# Changing a nanobody's interface with PilT

The target is the bacterial twitching motility protein PilT, or possibly one domain of it.

Target sequence: MRLLIDTHVLLWAMSGDKRLSKRAEATMLNADAVFVSAASIWEISIKSALGKLDADVKELVARMADAGFRELPVTAAHAATVRELPDIHRDPFDRMLVAQAITEPLRLLSDDDNVAKCTDLVIRV

Starting nanobody, numbered sequentially along the chain: QVQLQESGGGLVQPGGSLRLSCAASGFTFDDYLMSWVRQAPGEGREWVSYITQLSLFKYYARSVKGRFTIARDNVKNTLYLLMDSLKSDDTAVYYCAREPDDGSRSIENFHWGQGTQVTVSS

The two are predicted to dock like this:
């Protein structure tokens, strides 16, 4: 199973946040590969610059590489797929993650109900 | 009655290695995040390392990253700290700690062992 994790799961894993459940950990441990989208890094950079998130983005990127997470770039194909998504979830970063999951394909690890409504590829946490 | 019993400390020369162990009982070990914390003479407690329930993620203080390795054996209910390239600054009492399951990050809410002394002396 090839896994894409959402921005919250990434932040929890990198910060040691206890909201990262044992089930989410087990899912990542059993995956053949765990991907992190450049869209998630972009979202974190925006929130950090706005003061909404206390994160050193460069350190976070280095730490995810140390954890064995693989970077998933955003492509034109991913962007084009966003247009095909149901109009349920308005967050552009979450919509990009769903589009990437559909396009690759990847399973998407998320705790968000609206993300889960967009695709059957979501594994809930 | 959570019990944590550290062992494996001792006197070692700079550049040497030690393996600390912590035997856990009285709780479901693999449901909990586990930490190592140290206290040098006359200083407060300093977080050293932290490991998730299934060992997928391991976190280290900057002062020990690359030299120390945390591990756990959920079959034996044992937490480990493998310490390499030891320096005099690593001299401290090392404590095994169970983190609370309610998201608290306050060290005072951790369950603590008795500690094991590590002394790095030339």
């Amino acid at each position: 199973m090839r896994l894409l994790i959402d921005t919250h799961v990434l932040l929890w894993a990198m910060s040691g946040d206890k909201r990262l459940s044992k089930r989410a950990e087990a899912t990542m441990l059993n995956a053949d590969a765990v991907f992190v989208s450049a869209a998630s890094i972009w979202e974190i950079s925006i929130k950090s610059a706005l003061g909404k998130l206390d994160a050193d983005v460069k350190e976070l990127v280095a730490r995810m590489a140390d954890a064995g997470f693989r970077e998933l770039p955003v492509t034109a194909a991913h962007a084009a797929t966003v247009r095909e998504l149901p109009d349920i979830h308005r967050d552009p970063f979450d919509r990009m993650l769903v589009a990437q999951a559909i396009t690759e394909p990847l399973r998407l690890l998320s705790d968000d109900d609206n993300v889960a409504k967009c695709t059957d590829l979501v594994i809930r946490v | 009655q959570v019990q944590l019993q550290e062992s494996g400390g001792g006197l070692v020369q700079p550049g040497g290695s030690l393996r600390l162990s912590c035997a856990a009982s009285g709780f479901t070990f693999d449901d909990y995040l586990m930490s190592w914390v140290r206290q040098a003479p006359g200083e407060g407690r300093e977080w050293v390392s932290y490991i998730t329930q299934l060992s997928l993620f391991k976190y280290y203080a900057r002062s020990v990253k690359g030299r120390f390795t945390i591990a756990r054996d959920n079959v034996k209910n044992t937490l480990y700290l493998l310490m390499d390239s030891l320096k005099s600054d690593d001299t401290a009492v090392y404590y095994c700690a169970r983190e609370p399951d309610d998201g608290s990050r306050s060290i005072e809410n951790f369950h603590w062992g008795q500690g094991t002394q590590v002394t790095v002396s030339s």

All structures and binding effects here are computed predictions, not measurements.

## Step 1: L56V

Binder Leu56, in CDR2, becomes the shorter valine. The starting design has no dependable placement on PilT, so its contacts are unknown. Predicted binding, given L56V, drops. The variant cannot be placed either, and the start remains the working design.

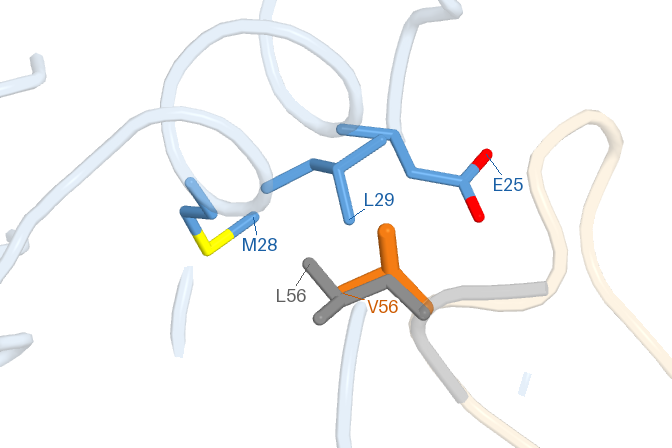
L56V, with the old side chain in gray, the new one in orange, and target Glu25, Met28 and Leu29 in blue. These views use one predicted model apiece and draw its polar contacts as dashes; a bond that most other predictions lack is treated as absent in the text.

## Step 2: T52S/K58P

In the binder's CDR2, Thr52 loses a methyl group and Lys58 becomes a rigid proline; neither has known partners. Predicted binding verdict: worsened. No reliable contacts emerge to separate the two changes, and both are dropped.

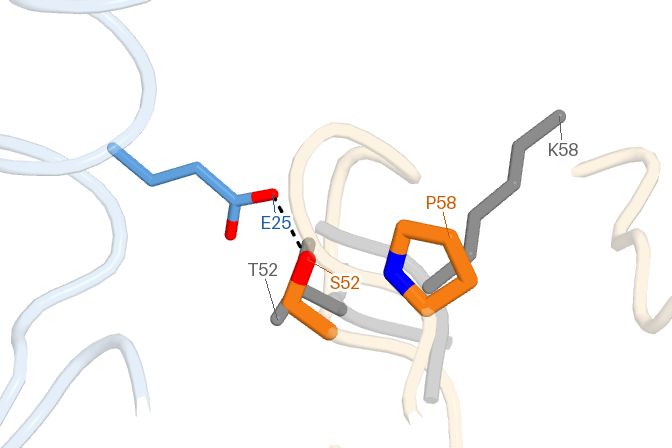
T52S/K58P, shown with target Glu25.

## Step 3: L54P/S55T

CDR2 neighbors Leu54 and Ser55, also without known partners, become proline and threonine. This pair weakens predicted affinity and is set aside. Both residues restrict the backbone, which may matter, but the binding mode stays uncertain.

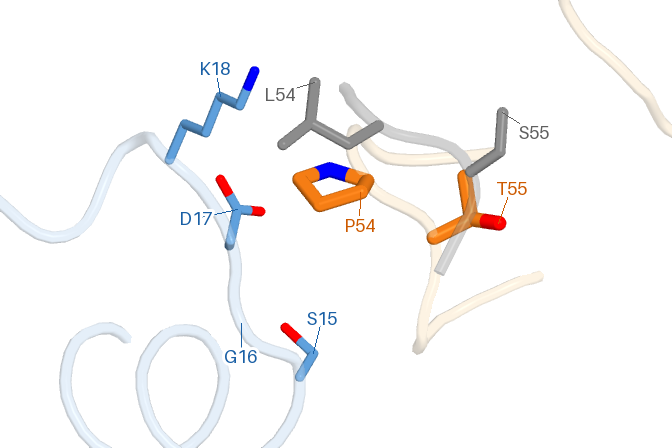
L54P/S55T near target Ser15 to Lys18, with the old binder overlaid on the new pose.

## Step 4: D101W/G103M

Bulky hydrophobic residues replace binder Asp101 and Gly103 in CDR3, where contacts are undefined. Modelled binding falls. There is no trustworthy interface to explain why, and neither change is kept.

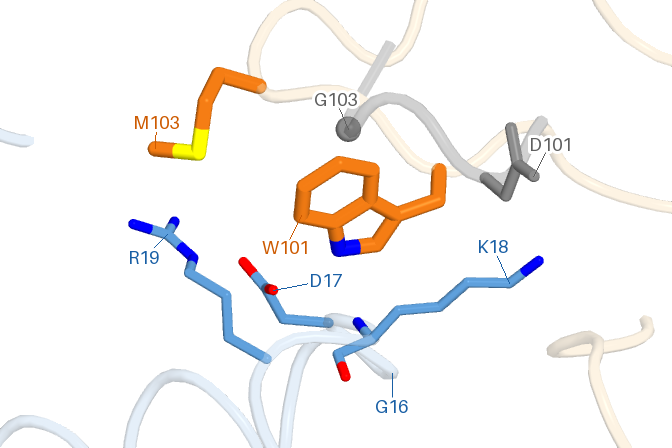
D101W/G103M near target Gly16 to Arg19, with the old binder overlaid on the new pose.

## Step 5: Y50F

Binder Tyr50 in CDR2, its partners unknown, loses its hydroxyl. The computed verdict on binding is worse. Placement remains too uncertain to assign the hydroxyl a role, and tyrosine stays.

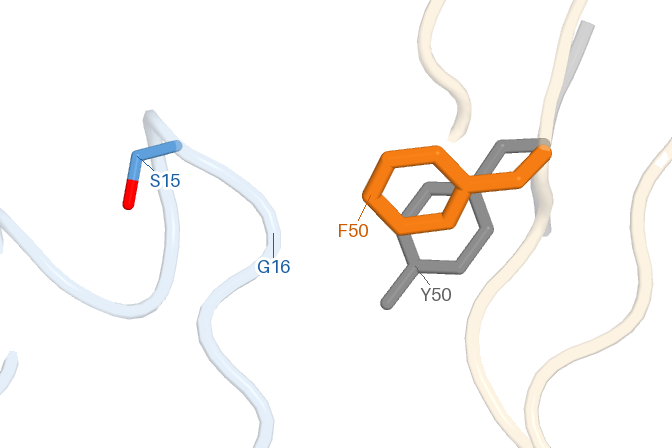
Y50F beside target Ser15 and Gly16.

## Step 6: L56R/R105Y

The binder gains a positive charge at CDR2 Leu56 and loses one at CDR3 Arg105, neither of which has established contacts. The changes lower expected affinity. With the complex still unresolved, the cause is unclear, and both are discarded.

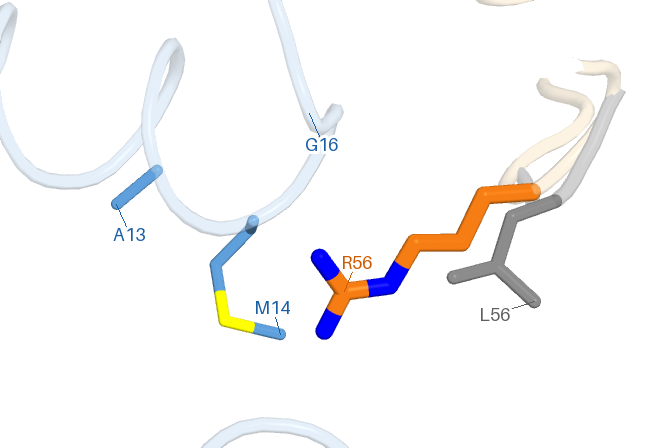
L56R near target Ala13, Met14 and Gly16, with the old binder overlaid on the new pose.

## Step 7: L54F

Binder Leu54, still without defined contacts, takes on an aromatic ring. Predicted binding declines, and leucine stays. The ring may be a poorer shape, but no reliable geometry confirms this.

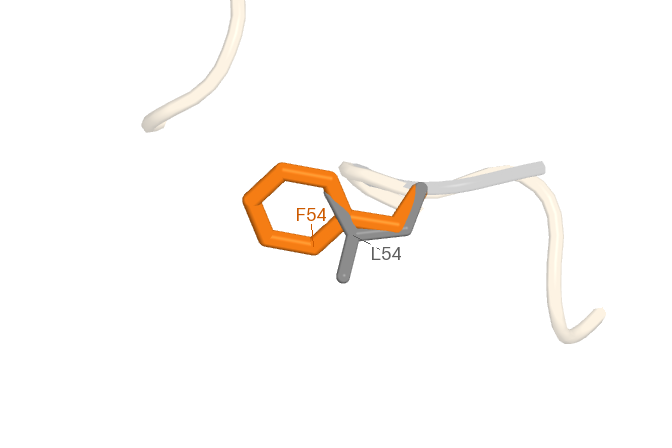
L54F, with the old binder overlaid on the new pose and no target residue close enough to draw.

## Step 8: Q53D

Binder Gln53 in CDR2, with no assigned partner, becomes the shorter, negatively charged aspartate. Modelled binding verdict: worsened. The unsettled complex offers no explanation, and the change is dropped.

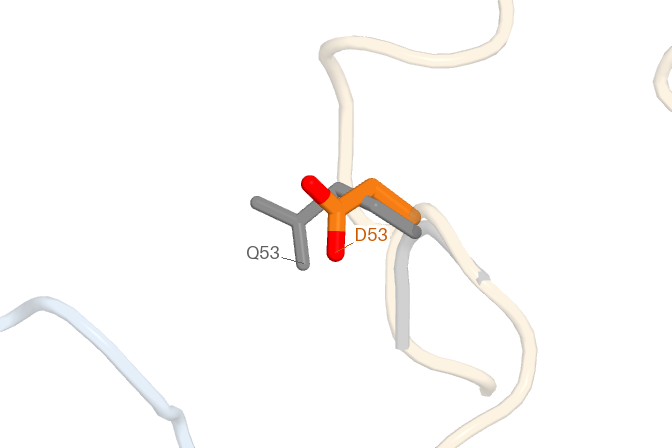
Q53D, with the old binder overlaid on the new pose and no target residue within drawing range.

## Step 9: L54V

Binder Leu54, its surroundings undetermined, shrinks to valine. This reduces predicted affinity. Shorter reach or branching near the backbone could be responsible, though contacts remain unreadable. The working design is still the start.

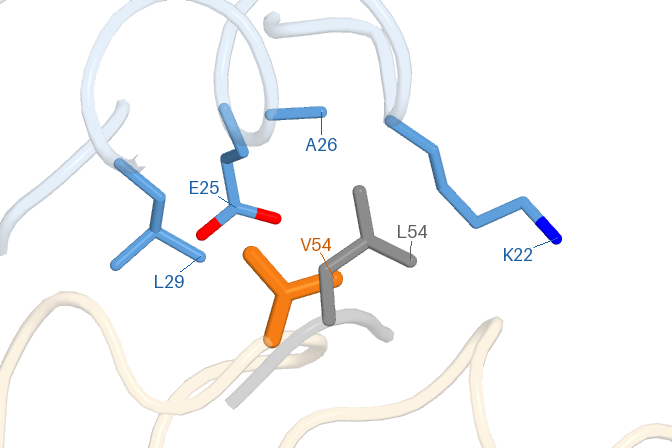
L54V among target Lys22, Glu25, Ala26 and Leu29.

## Step 10: Q53Y

Binder Gln53, with no known contacts, becomes tyrosine. Predicted binding rises sharply, and Q53Y enters the working design.

The nanobody now has a credible placement. Tyr53 rests against target Ser21 and Lys22, where a loop meets a helix, and its backbone hydrogen-bonds to target Glu25. The ring probably offers a broad surface for the hydrocarbon part of Lys22, helping to seat CDR2 in a way that glutamine and aspartate do not.

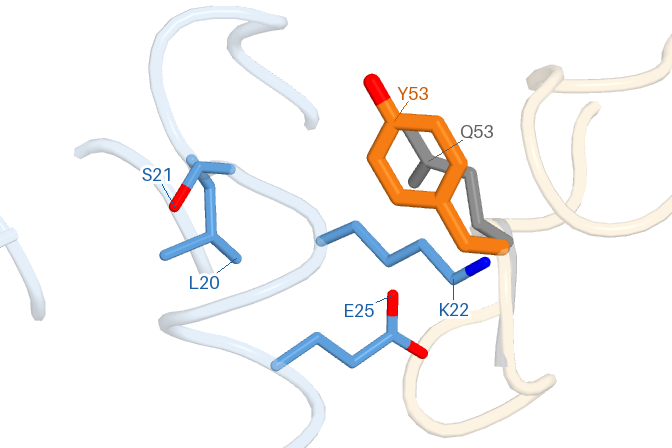
Q53Y beside target Leu20, Ser21, Lys22 and Glu25.

## Step 11: L54I/Y59R

In CDR2, Leu54 becomes isoleucine and Tyr59 becomes arginine. Binder Leu54 lies against target Glu25, Ala26 and Leu29, with its backbone bonded to Glu25. Binder Tyr59 hydrogen-bonds to the backbone of target Ala13 and touches Gly16.

Computed binding verdict: much worse. The dependable placement disappears, and the pair is rejected. Both changes disturb interface residues, so this step cannot apportion the loss.

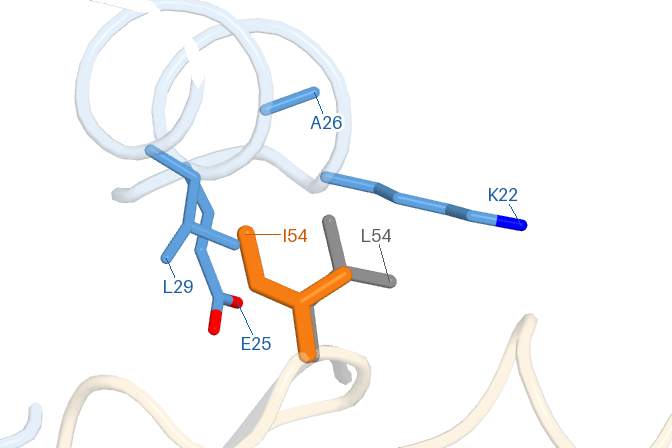
L54I near target Lys22, Glu25, Ala26 and Leu29, with the variant overlaid on the earlier design's pose.

## Step 12: N109E

Binder Asn109 in CDR3, which makes no persistent contact, becomes glutamate. The change leaves predicted affinity about as is and is not kept. Glu109 finds no lasting partner either, suggesting that the added charge lies outside the interface.

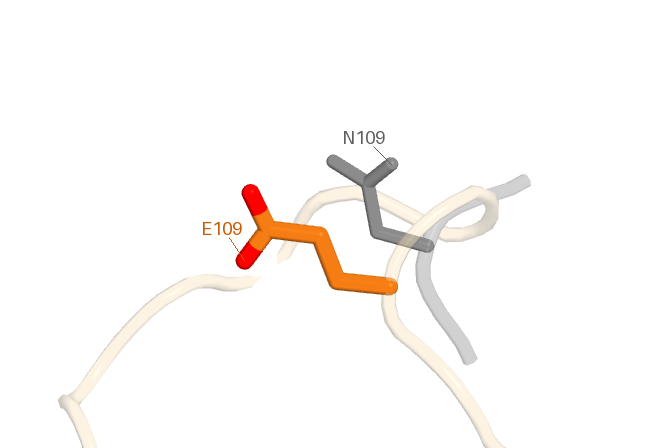
N109E, with no target residue near enough to show.

## Step 13: Y59Q

Glutamine replaces binder Tyr59, the ring that touches target Gly16 and bonds to the Ala13 backbone. Expected binding drops, so tyrosine stays.

Gln59 hydrogen-bonds to target Arg63 instead. Elsewhere, binder Tyr53 gains a bond to the target Leu20 backbone, binder Phe57 meets target Ala67, and the binder Asp101 backbone bonds to target Lys18. Lost are the bond from the binder Asp30 backbone to target Lys22 and the salt bridge from binder Glu99 to target Lys18. The gains apparently do not make up for tyrosine's reach and packing, though the scattered shifts blur the cause.

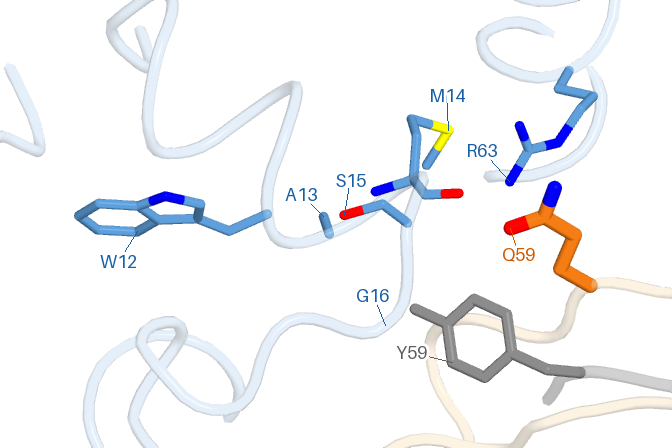
Y59Q with target Trp12 to Gly16 and Arg63.

## Step 14: L54I

Isoleucine alone replaces binder Leu54, which sits on target helix residues Glu25, Ala26 and Leu29. The predicted verdict on binding is far worse, and leucine stays.

The binder again has no reliable placement, so this change would suffice to explain step 11. Isoleucine matches leucine in size and hydrophobicity but branches nearer the backbone. Together with the valine and phenylalanine results, this suggests a need for leucine's particular shape.

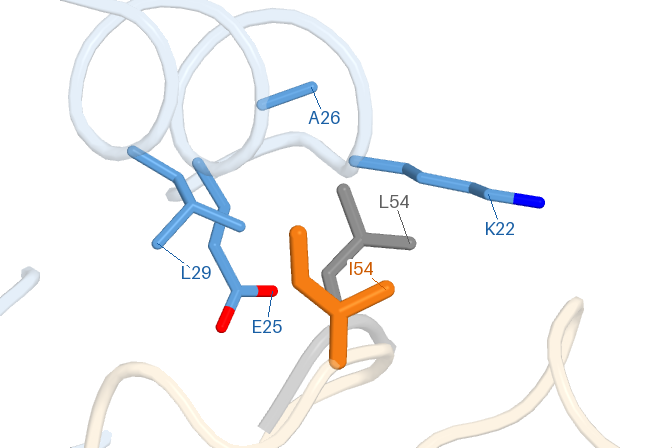
L54I among target Lys22, Glu25, Ala26 and Leu29.

## Step 15: K58P/I107L

Binder Lys58 in CDR2 becomes proline, and Ile107 in CDR3 becomes leucine; neither original residue consistently touches PilT. The pair leaves modelled affinity essentially unchanged and is not carried forward. The new residues also lack stable contacts, which probably explains the tolerance, although binder Tyr50 now leans on target Lys18.

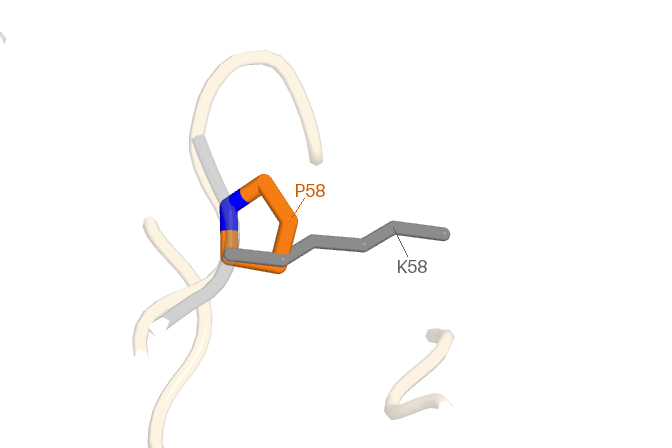
K58P, with no target residue close enough to appear.

## Step 16: Y50F/T52S

Binder Tyr50 loses its hydroxyl and Thr52 its methyl. Beforehand, Tyr50 touches target Gly16 and hydrogen-bonds to its backbone, while Thr52 hydrogen-bonds to target Glu25. Predicted binding climbs steeply, and both changes join Q53Y in the working design.

Phe50 still covers Gly16, without the hydrogen bond, and Ser52 keeps the bond to Glu25. Binder Tyr53 and Phe57 now press against Glu25, and Phe57 also reaches target Met14. The binder gives up Tyr59's contact with target Gly16, the Asp30 backbone bond to target Lys22, and the Glu99 salt bridge to target Lys18.

Trimming may let CDR2's rings settle more closely, but neither change can take the credit alone. Both appeared in unfavorable variants in steps 2 and 5, so the benefit may depend on each other, on Tyr53, or on both.

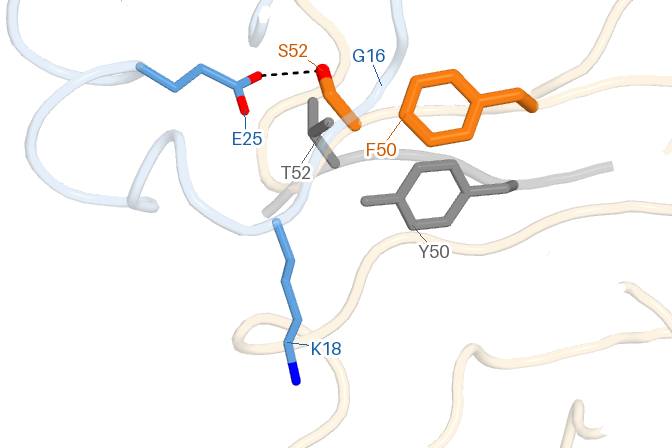
Y50F/T52S with target Gly16, Lys18 and Glu25.

## Step 17: F50R/L54T

Binder Phe50, resting on target Gly16, becomes arginine. Binder Leu54, now against target Lys22, Glu25, Ala26 and Leu29, becomes threonine. Modelled binding verdict: greatly worsened. Neither change is kept.

Arg50 only grazes target Ser15 and Gly16. Thr54 keeps the backbone bond to Glu25 and adds a side-chain one, but loses Lys22 and Ala26. Also lost are binder Leu33's contact with target Lys18, the binder Ser55 backbone bond to Glu25, and binder Arg105's bond to the target Ser15 backbone. Binder Tyr59 gains contact with Ser15 and Gly16, while binder Lys65 comes near the similarly charged target Arg63. Poorer nonpolar packing plausibly outweighs the new hydrogen bond, though either change could dominate.

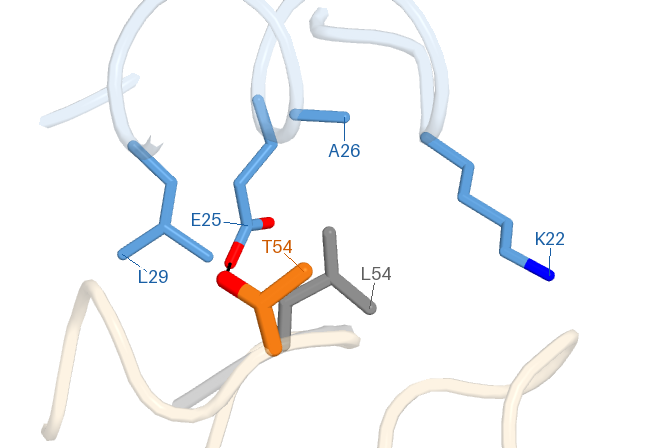
L54T among target Lys22, Glu25, Ala26 and Leu29.

## Step 18: F50Y/Y53R

Binder Phe50, on target Gly16, regains its hydroxyl, and arginine replaces binder Tyr53, which lies across target Ser21, Lys22 and Glu25. The pair greatly weakens predicted affinity and is rejected.

Tyr50 touches Gly16 without recovering its earlier hydrogen bond. Arg53 retains the Lys22 contact and the backbone bond to Glu25, and it bonds to the target Leu20 backbone. However, it no longer packs against Ser21 or Glu25, and binder Phe57 also leaves Glu25. Losing the ring and placing a positive charge near Lys22 may hurt, but the restored hydroxyl could contribute too.

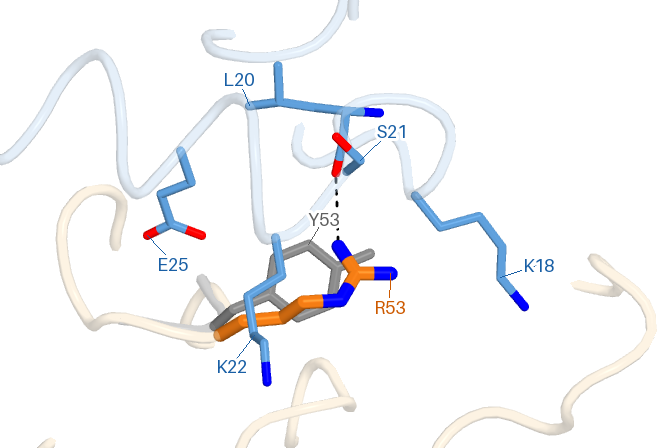
Y53R with target Lys18, Leu20, Ser21, Lys22 and Glu25.

## Y50F/T52S/Q53Y and what PilT favors

The best design comes from step 16. It has a confidently modelled interface and is predicted to bind far better than the start.

Its sequence: QVQLQESGGGLVQPGGSLRLSCAASGFTFDDYLMSWVRQAPGEGREWVSFISYLSLFKYYARSVKGRFTIARDNVKNTLYLLMDSLKSDDTAVYYCAREPDDGSRSIENFHWGQGTQVTVSS

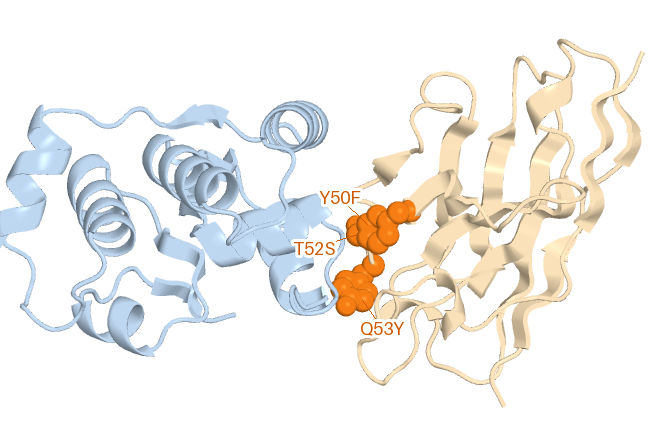
The whole complex, with PilT in pale blue, the binder in pale orange, and the Y50F/T52S/Q53Y side chains as orange spheres.

The predictions favor a CDR2 that wraps around target Glu25, hydrogen-bonding through the Ser52 hydroxyl and the backbone of residues 53 to 56. Around this polar center they favor aromatic and nonpolar side chains. Binder Tyr53 covers target Ser21 and Lys22, while binder Leu54 and Leu56 follow the helix to target Met28 and Leu29. Binder Phe57, never varied, meets a patch including target Met14, Leu20, Met28 and Phe69. The models also prefer Phe50, paired with Ser52, over target Gly16, and a tyrosine at 59 that bonds to the target Ala13 backbone and rests on Met14 and Arg63.

Complementary charges surround this core, though none is tested alone: binder Asp30 and Asp31 pair with target Lys22, binder Arg105 with target Asp17, and framework Lys65 with target Asp66. Binder Leu33 and the Asp101 backbone hold target Lys18.

The predictions argue against replacing Leu54, even with isoleucine, and against trading the rings at 50, 53 or 59 for charged or flexible polar residues, although the arginines are tested only in pairs. They show no gain from the changes tried at noncontacting positions 58, 107 and 109, and they favor preserving close packing over adding a hydrogen bond at its expense.